Client: How does an antibody grip a site where acidic side chains, small polar groups and exposed loop backbone lie among nonpolar patches? The target is 4a-hydroxytetrahydrobiopterin dehydratase from Planctomycetota.

Target sequence: MTERKRCKPCEGGVPKLTPAEAVEQGKETPLWEIDDESLAITRTFKCNRFTDAVELINKIAEIAEDQGHHPDLHLTGYRNLKVLLTTHAISGLSENDFIVAGDIDRVCGS

Starting antibody Fv: VH: QVQLVQSGAEVKKPGSSVKVSCKASGYNFSEYRMHWVRQAPGQGLEWIGWIYPELDAIEYNEKFKGKATITADESTNTAYMELSSLRSEDTAVYYCARIKRTSPDAYWGQGTLVTVSS VL: DIQMTQSPSTLSASVGDRVTITCRSSQSLLVKPNLYYLEWYQQKPGKAPKLLIYKASSLASGVPARFSGSGSGTEFTLTISSLQPDDFATYYCFQQYASPLTFGQGTKVEVK

Structure prediction before any mutation:
Amino acid sequence: MTERKRCKPCEGGVPKLTPAEAVEQGKETPLWEIDDESLAITRTFKCNRFTDAVELINKIAEIAEDQGHHPDLHLTGYRNLKVLLTTHAISGLSENDFIVAGDIDRVCGS
Amino acid sequence: QVQLVQSGAEVKKPGSSVKVSCKASGYNFSEYRMHWVRQAPGQGLEWIGWIYPELDAIEYNEKFKGKATITADESTNTAYMELSSLRSEDTAVYYCARIKRTSPDAYWGQGTLVTVSS
Amino acid sequence: DIQMTQSPSTLSASVGDRVTITCRSSQSLLVKPNLYYLEWYQQKPGKAPKLLIYKASSLASGVPARFSGSGSGTEFTLTISSLQPDDFATYYCFQQYASPLTFGQGTKVEVK
Repeated sequence: MTERKRCKPCEGGVPKLTPAEAVEQGKETPLWEIDDESLAITRTFKCNRFTDAVELINKIAEIAEDQGHHPDLHLTGYRNLKVLLTTHAISGLSENDFIVAGDIDRVCGS
Repeated sequence: QVQLVQSGAEVKKPGSSVKVSCKASGYNFSEYRMHWVRQAPGQGLEWIGWIYPELDAIEYNEKFKGKATITADESTNTAYMELSSLRSEDTAVYYCARIKRTSPDAYWGQGTLVTVSS
Repeated sequence: DIQMTQSPSTLSASVGDRVTITCRSSQSLLVKPNLYYLEWYQQKPGKAPKLLIYKASSLASGVPARFSGSGSGTEFTLTISSLQPDDFATYYCFQQYASPLTFGQGTKVEVK
């Protein structure tokens, strides 16, 4: 039985999560840090090589396109990938941010 | 040292607009929300909105949508708030503030008095 | 919207008095156990507000120890253990839990 959640459009009709709601959603994605302002969640990956980081970027891109919800990707120091999720349409966090975070975690086998 | 320096007082006629500036120094401007707060004469404090340059995010108090427009220029570390279609009830002191709910430090500009008179 | 209601609106006190100001929110401000996004500000005429307390009970930088904050859920207090001449001012609570961010209406502490 597959329980993969699907992102829903957030075209200004969905209220952003409260701080308490973000904490609750974050229980399913404990490797992701919730921003002190509850505006974004982040996870940083330290890969072995540059090409390993690029492969991870490509996996994340596939998830983002399939879900229609896209993270920011920051590759620095040739192998450090910071992934940031936020919902721009509501200037904050939505359930979609945590859905994509969960999909990323499953791809990484974390 | 963190400083927020606002533009000077303004006297405006009804129907005009005003743009208040808030120049920040002593910290990484883009990494923090900049809030705008007003205080009408003899009244309490009222939150207008914030801008967060790092996330390209803005939020307004619904009361001020259409009245206030908040912007930022990262190249000059300056936040702006423009008030349109000014009326006498817009007369107030307007503050910019760097407020973070998890921080022991909050920084406020000195305030800008905007007076709207016929 | 979260409404913040302070009491009293005005308080007359003398130097040395223990002063307590109450702030009630229309909704819980609880984020997680022991974490509330509630702040207290002091303001003197012609000056910007000054942060006293953040996270309901944490003392801000440079604030004298006579100031303390407490409370939970929907009811919060600011206490000044022994009022000093510098403490005659207006005090505001402020919630950063949910938009729109809101202040209480203020409590003026004045000379008796």

Consultant: It has to cover the nonpolar surface while offering partners to the polar groups it takes out of water. Every structure and binding effect here is computed, not measured. H: and L: mark the antibody's heavy and light chains, target residues have no prefix, and numbering is sequential along each chain.

Client: What comes of H:arginine 101 to glycine, H:threonine 102 to serine and L:glutamine 96 to histidine?

Consultant: Predicted affinity is higher, and this mutant becomes the working design. H:Gly101 gives up a salt bridge to Glu37 and hydrogen bonds along Asp36 to Ser38, while H:Ser102 bonds to the backbone of Asp36. L:His96 has no stable contact. Elsewhere, H:Glu54 pairs with Lys82, H:Leu55 meets Ala40 and L:Lys32 meets Val23. These gains may offset the losses, but no single substitution can take the credit.

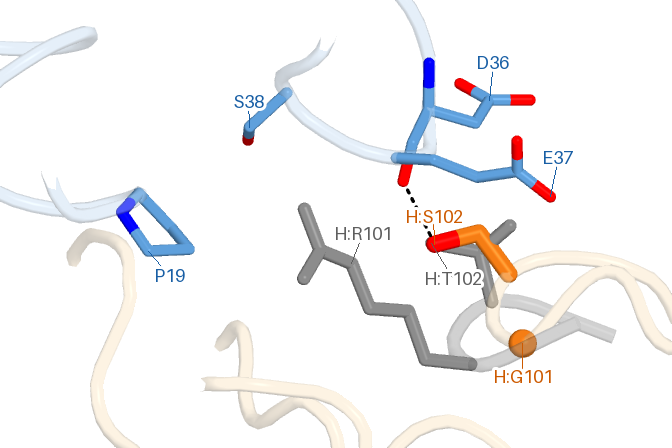
H:arginine 101 to glycine and H:threonine 102 to serine near Asp36, Glu37 and Ser38, with old side chains gray, new ones orange and target residues blue. These views use one predicted model apiece and draw its polar contacts as dashes; a bond that most other predictions lack is treated as absent in the text.

Client: What about H:leucine 55 to asparagine with L:tyrosine 37 to aspartate?

Consultant: The pair is predicted to be severely damaging. H:Leu55 lies against Ala40 and Leu84, while L:Tyr37 touches Pro19 and Glu37 and hydrogen bonds to Asp36 and Ser38. The mutant cannot be placed reliably, so lost nonpolar contact and repulsion from the acidic loop are only plausible explanations.

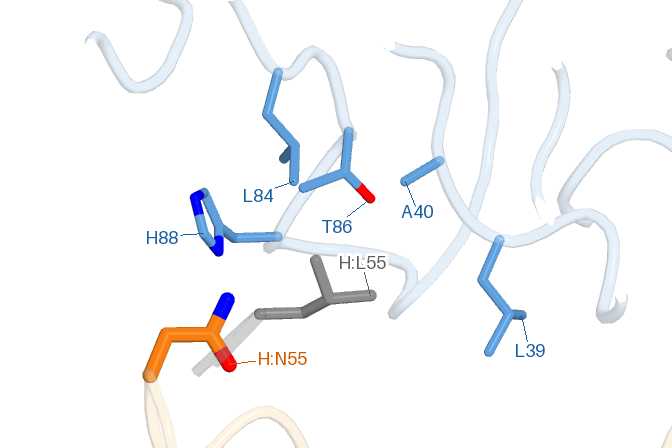
H:leucine 55 to asparagine, laid onto the earlier design's pose near Ala40, Leu84 and His88.

Client: And H:leucine 55 to phenylalanine alone?

Consultant: Predicted affinity is much lower. The ring touches Leu39 and Leu84, but the Ala40 contact and the backbone hydrogen bond to His88 disappear, as does some packing on Asp36 and Glu37. Both side chains are hydrophobic, which suggests that shape matters here.

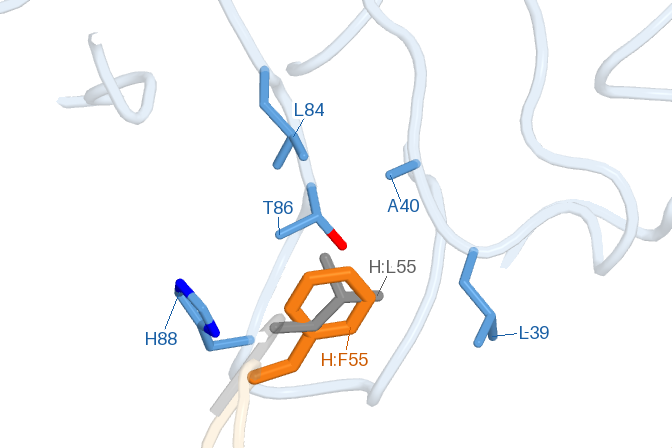
H:leucine 55 to phenylalanine among Leu39, Ala40, Leu84 and His88.

Client: How do H:arginine 33 to isoleucine and H:alanine 57 to methionine fare?

Consultant: Together they are predicted to be advantageous, and both enter the working design. H:Ala57 touches only Ser91, whereas the long, flexible methionine also reaches Thr86 and His88. H:Ile33 stays against Glu37 but loses the salt bridge and the Leu39 contact. Glu37 gains hydrogen bonds from L:His96 and the H:Gly101 backbone. Either the wider packing or these new partners could explain the gain.

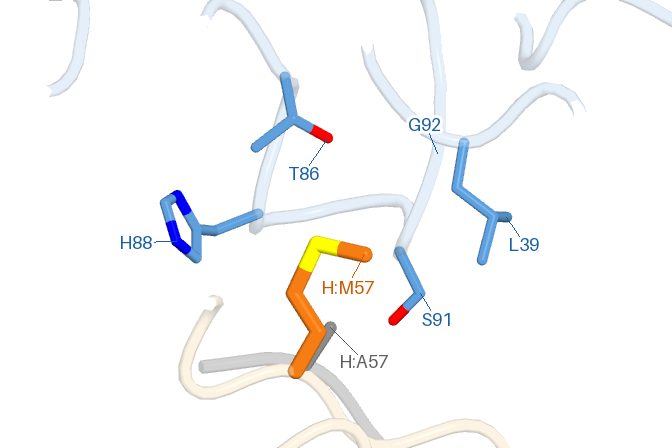
H:alanine 57 to methionine beside Thr86, His88 and Ser91.

Client: Suppose we combine H:lysine 100 to alanine, H:serine 102 to arginine and L:tyrosine 37 to phenylalanine.

Consultant: That is predicted to be tolerated, without gain, so the working design stands. The H:Lys100 salt bridge to Asp36 goes, while H:Arg102 touches that residue and bonds to its backbone. L:Phe37 keeps Pro19 but, lacking a hydroxyl, loses the bonds to Asp36 and Ser38. Those links may be dispensable, or the arginine may compensate.

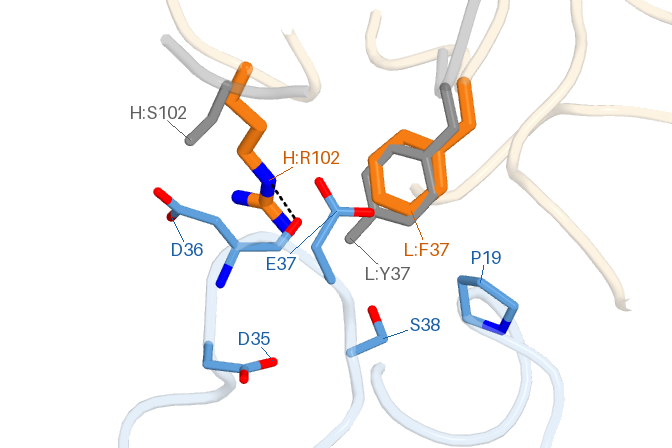
L:tyrosine 37 to phenylalanine and H:serine 102 to arginine near Pro19, Asp36 and Ser38.

Client: What does L:valine 31 to glycine do?

Consultant: Predicted affinity is essentially unchanged, and valine stays. Its packing on Pro19 shrinks to a glancing contact. Meanwhile L:Lys32 takes over the Asp36 salt bridge from H:Lys100 and bonds to the Ile34 backbone, and L:Leu35 meets Asp36. The rearrangement may balance the loss.

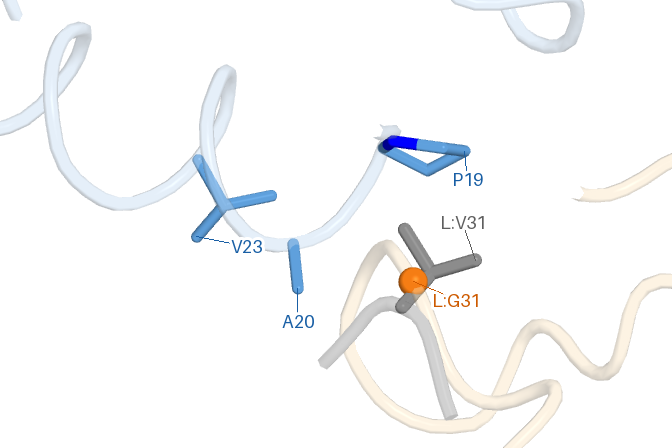
L:valine 31 to glycine near Pro19, Ala20 and Val23.

Client: What about H:glycine 101 to arginine?

Consultant: This reversal is predicted to be advantageous and joins the working design. Glycine offers only a backbone hydrogen bond to Glu37. Arginine keeps it, lies along Asp36 and Glu37, and bonds to their backbones and to Ser38. Its several hydrogen bond donors seem well suited to this oxygen-rich loop. The earlier mutant carrying glycine may thus have improved despite it, although the surrounding residues differ.

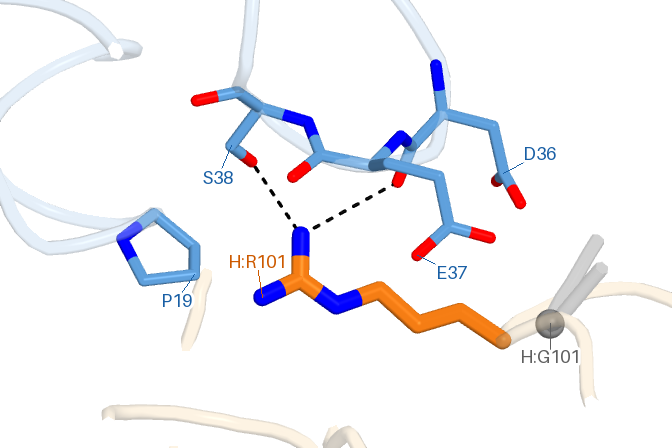
H:glycine 101 to arginine beside Asp36, Glu37 and Ser38.

Client: And L:valine 31 to leucine?

Consultant: Here predicted affinity is lower. Leucine keeps Pro19 and adds Val23, but L:Tyr97 trades its hydrogen bond to Thr18 for one to the Ala20 backbone. The extra bulk may disturb a neighboring interaction worth more than the added contact.

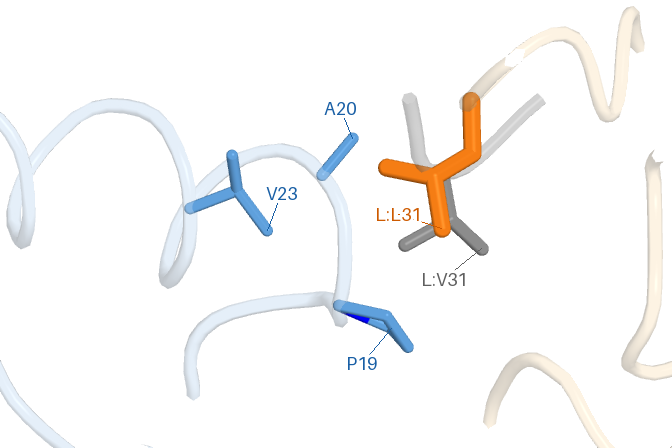
L:valine 31 to leucine near Pro19, Ala20 and Val23.

Client: What follows from H:tyrosine 52 to threonine with H:isoleucine 99 to asparagine?

Consultant: The mutant is predicted to be damaging. The tyrosine ring rests on Leu39, which threonine hardly reaches, and H:Met57 loses Thr86. H:Ile33 and H:Leu55 pick up Leu39, apparently without making up the difference. H:Asn99, like the isoleucine, only grazes Glu37, but could still contribute through effects within the antibody.

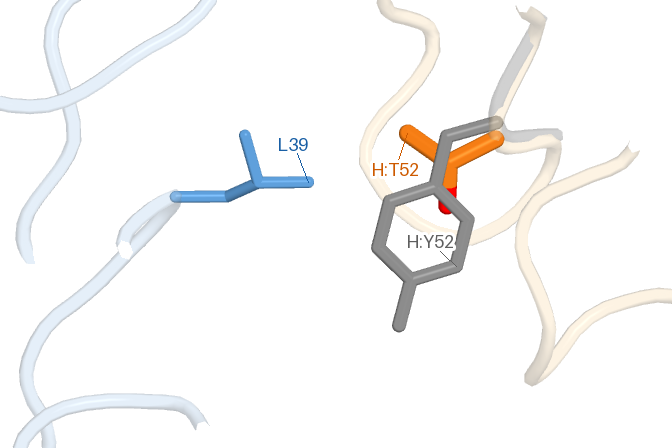
H:tyrosine 52 to threonine beside Leu39.

Client: How does H:lysine 100 to alanine behave by itself?

Consultant: It is predicted to be tolerated, though it is not carried forward. The Asp36 salt bridge vanishes, and H:Ser102 exchanges its hydrogen bonds to Asp36 for packing. Charged pairs often barely repay the cost of shedding water, which may be the case here.

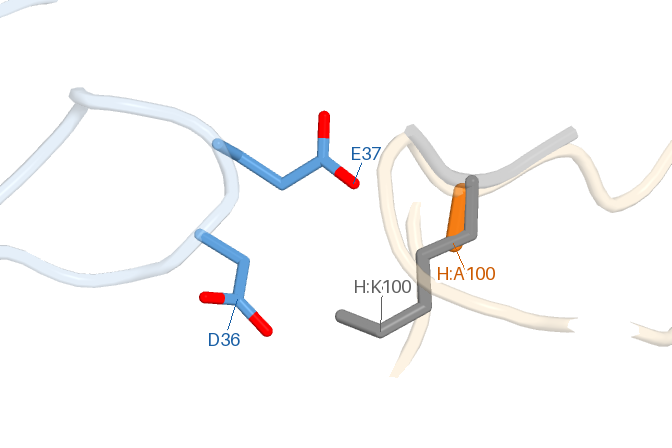
H:lysine 100 to alanine near Asp36 and Glu37.

Client: What of H:methionine 57 to tyrosine plus L:tyrosine 97 to aspartate?

Consultant: Predicted affinity is far lower. L:Tyr97 covers Thr18 and Pro19 and hydrogen bonds to Thr18, whereas aspartate merely brushes Pro19. H:Tyr57 forms hydrogen bonds to Thr86 and His88, but H:Trp50 and H:Ile58 lose their hold on Ser91, and H:Leu55 leaves Leu84. Either substitution could be responsible.

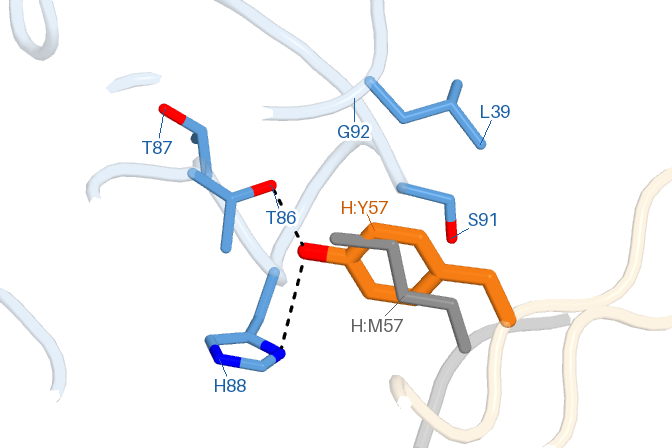
H:methionine 57 to tyrosine beside Thr86, His88 and Ser91.

Client: Consider H:isoleucine 58 to glutamine, L:tyrosine 37 to glutamine and L:tyrosine 97 to methionine.

Consultant: That set is predicted to be damaging. H:Gln58 keeps the bond to Ser91, which comes from its backbone. L:Gln37 loses Pro19, and L:Met97 touches Pro19 and Ala20 but lets go of Thr18. H:Arg101 also loses bonds to Asp36 and Ser38. Removing the two rings seems the likelier cause.

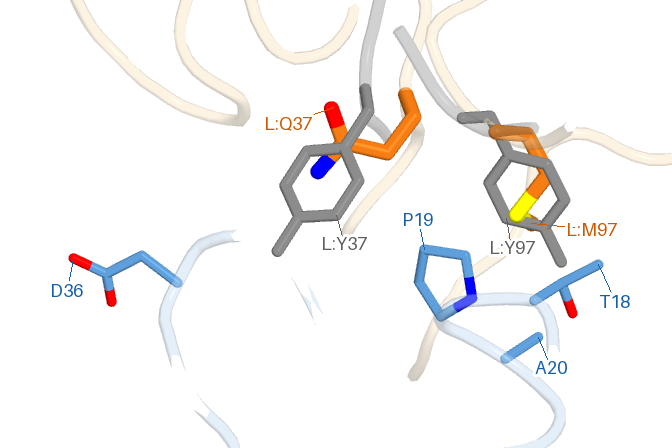
L:tyrosine 97 to methionine and L:tyrosine 37 to glutamine near Thr18, Pro19, Ala20 and Asp36.

Client: What about L:tyrosine 97 to arginine alone?

Consultant: It is predicted to be strongly damaging. Arginine only skims Thr18, Pro19 and Ala20, without the Thr18 hydrogen bond. Farther away, H:Trp50 loses Ser91 and H:Arg101 loses Asp36. Aromatic rings sit well against proline, and a flexible charged chain is probably a poor replacement.

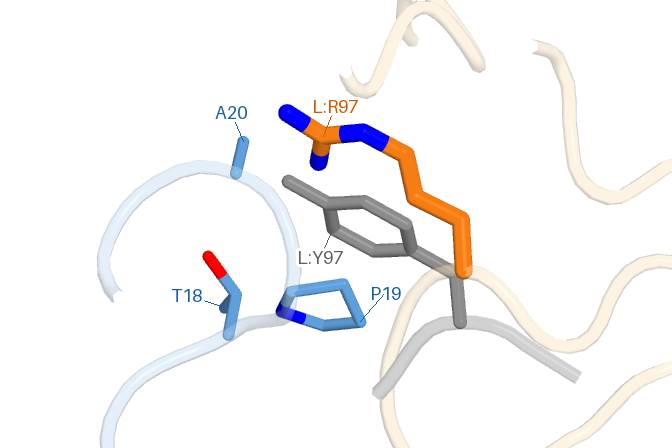
L:tyrosine 97 to arginine beside Thr18, Pro19 and Ala20.

Client: And L:tyrosine 97 to lysine?

Consultant: Again predicted affinity is much lower. Lysine loses Thr18 and scarcely meets Pro19 or Ala20, with the same losses at H:Trp50 and H:Arg101. The repeated pattern suggests that the tyrosine helps seat both chains on the target.

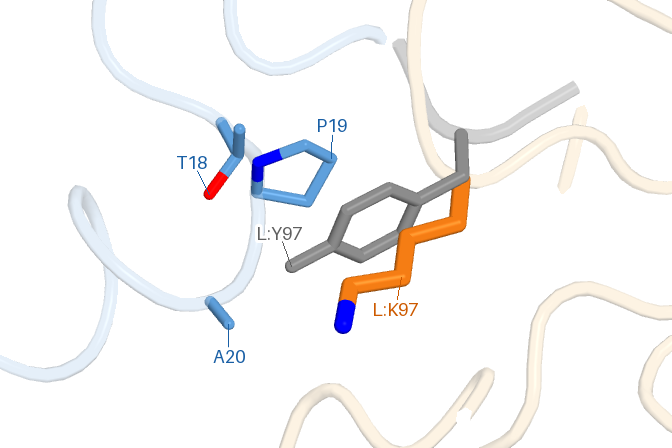
L:tyrosine 97 to lysine beside Thr18, Pro19 and Ala20.

Client: How about H:isoleucine 58 to leucine with H:arginine 101 to glycine?

Consultant: This mutant has lower predicted affinity. H:Leu58 preserves the backbone bond to Ser91, but H:Gly101 retains only its backbone bond to Glu37, and H:Tyr52 leaves Leu39. Losing the arginine's network probably matters, given its predicted benefit as a single substitution.

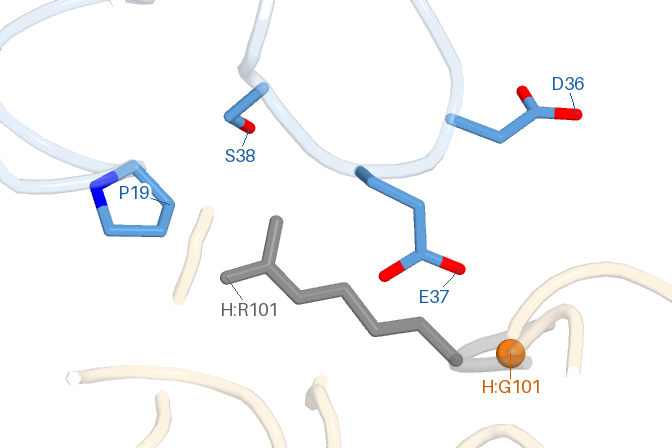
H:arginine 101 to glycine near Asp36, Glu37 and Ser38.

Client: What happens with H:leucine 55 to tyrosine and H:methionine 57 to alanine?

Consultant: They are predicted to be damaging together. H:Tyr55 still touches Leu84 but lacks the backbone bond to His88. H:Ala57 gives up Thr86 and His88 and hardly reaches Ser91. Both reduce contact around His88, so their effects cannot be separated.

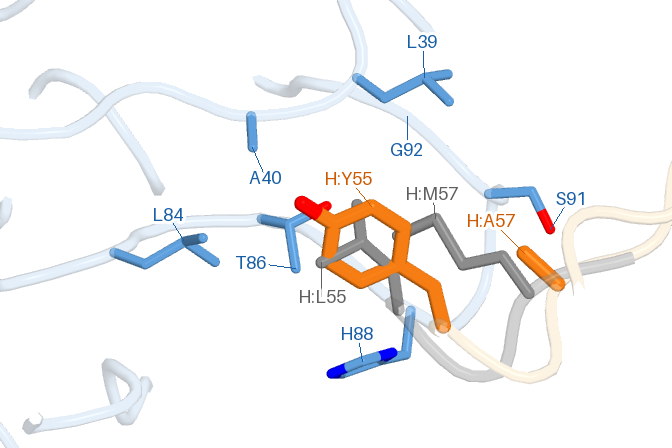
H:leucine 55 to tyrosine and H:methionine 57 to alanine near Leu84, Thr86, His88 and Ser91.

Client: And H:tyrosine 52 to lysine, H:leucine 55 to alanine and L:tyrosine 97 to glycine?

Consultant: Predicted affinity is lower. H:Lys52 only grazes Leu39, H:Ala55 loses Leu84 and the His88 bond, and L:Gly97 has no side chain to cover Thr18 and Pro19. The contacts do not explain why the penalty is smaller than for some single substitutions at these positions.

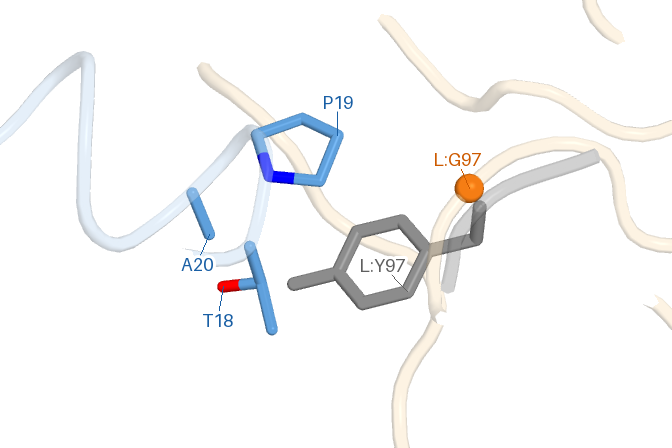
L:tyrosine 97 to glycine near Thr18, Pro19 and Ala20.

Client: Which design comes out best overall?

Consultant: The working design with H:Ile33, H:Met57, H:Ser102 and L:His96, and with the original H:Arg101 restored. Its predicted affinity is far higher than that of the starting antibody, and its interface is modelled with confidence.

Final sequence: VH: QVQLVQSGAEVKKPGSSVKVSCKASGYNFSEYIMHWVRQAPGQGLEWIGWIYPELDMIEYNEKFKGKATITADESTNTAYMELSSLRSEDTAVYYCARIKRSSPDAYWGQGTLVTVSS VL: DIQMTQSPSTLSASVGDRVTITCRSSQSLLVKPNLYYLEWYQQKPGKAPKLLIYKASSLASGVPARFSGSGSGTEFTLTISSLQPDDFATYYCFQHYASPLTFGQGTKVEVK

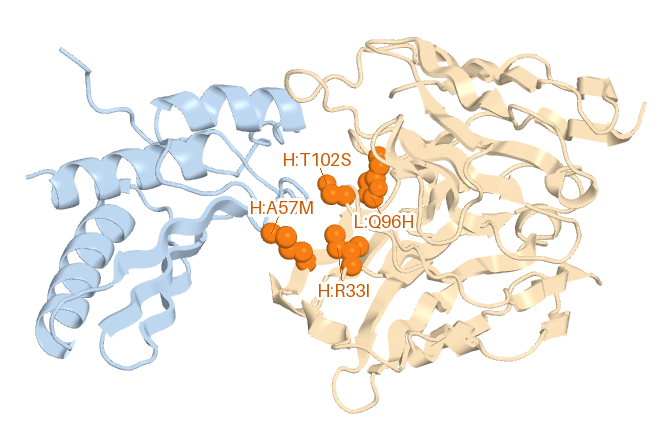
The whole final complex, with the target pale blue, the antibody pale orange and side chains that differ from the start as orange spheres.

Client: So what does this target want from a binder?

Consultant: The predictions favor an aromatic ring with a hydrogen bonding group at Thr18 and Pro19, supplied by L:Tyr97, with L:Val31 and L:Tyr37 also against the proline. Along Asp36 to Ser38 they favor the long reach and multiple donors of H:Arg101, whereas the H:Lys100 salt bridge appears optional.

In the second heavy-chain binding loop, they favor well-fitted nonpolar side chains: H:Leu55 against Leu84 and, on evidence from combined substitutions, H:Tyr52 on Leu39 and H:Met57 across Thr86, His88 and Ser91. H:Trp50 on Leu39 and Ser91, the H:Ile58 backbone bond to Ser91 and the H:Glu59 salt bridge to Lys16 add to the modelled interface, though their individual worth is untested.

The predictions argue against putting a charge in place of L:Tyr97, an aromatic ring in place of H:Leu55, or the bulkier leucine in place of L:Val31. They favor added contact where it leaves the key neighboring interactions intact.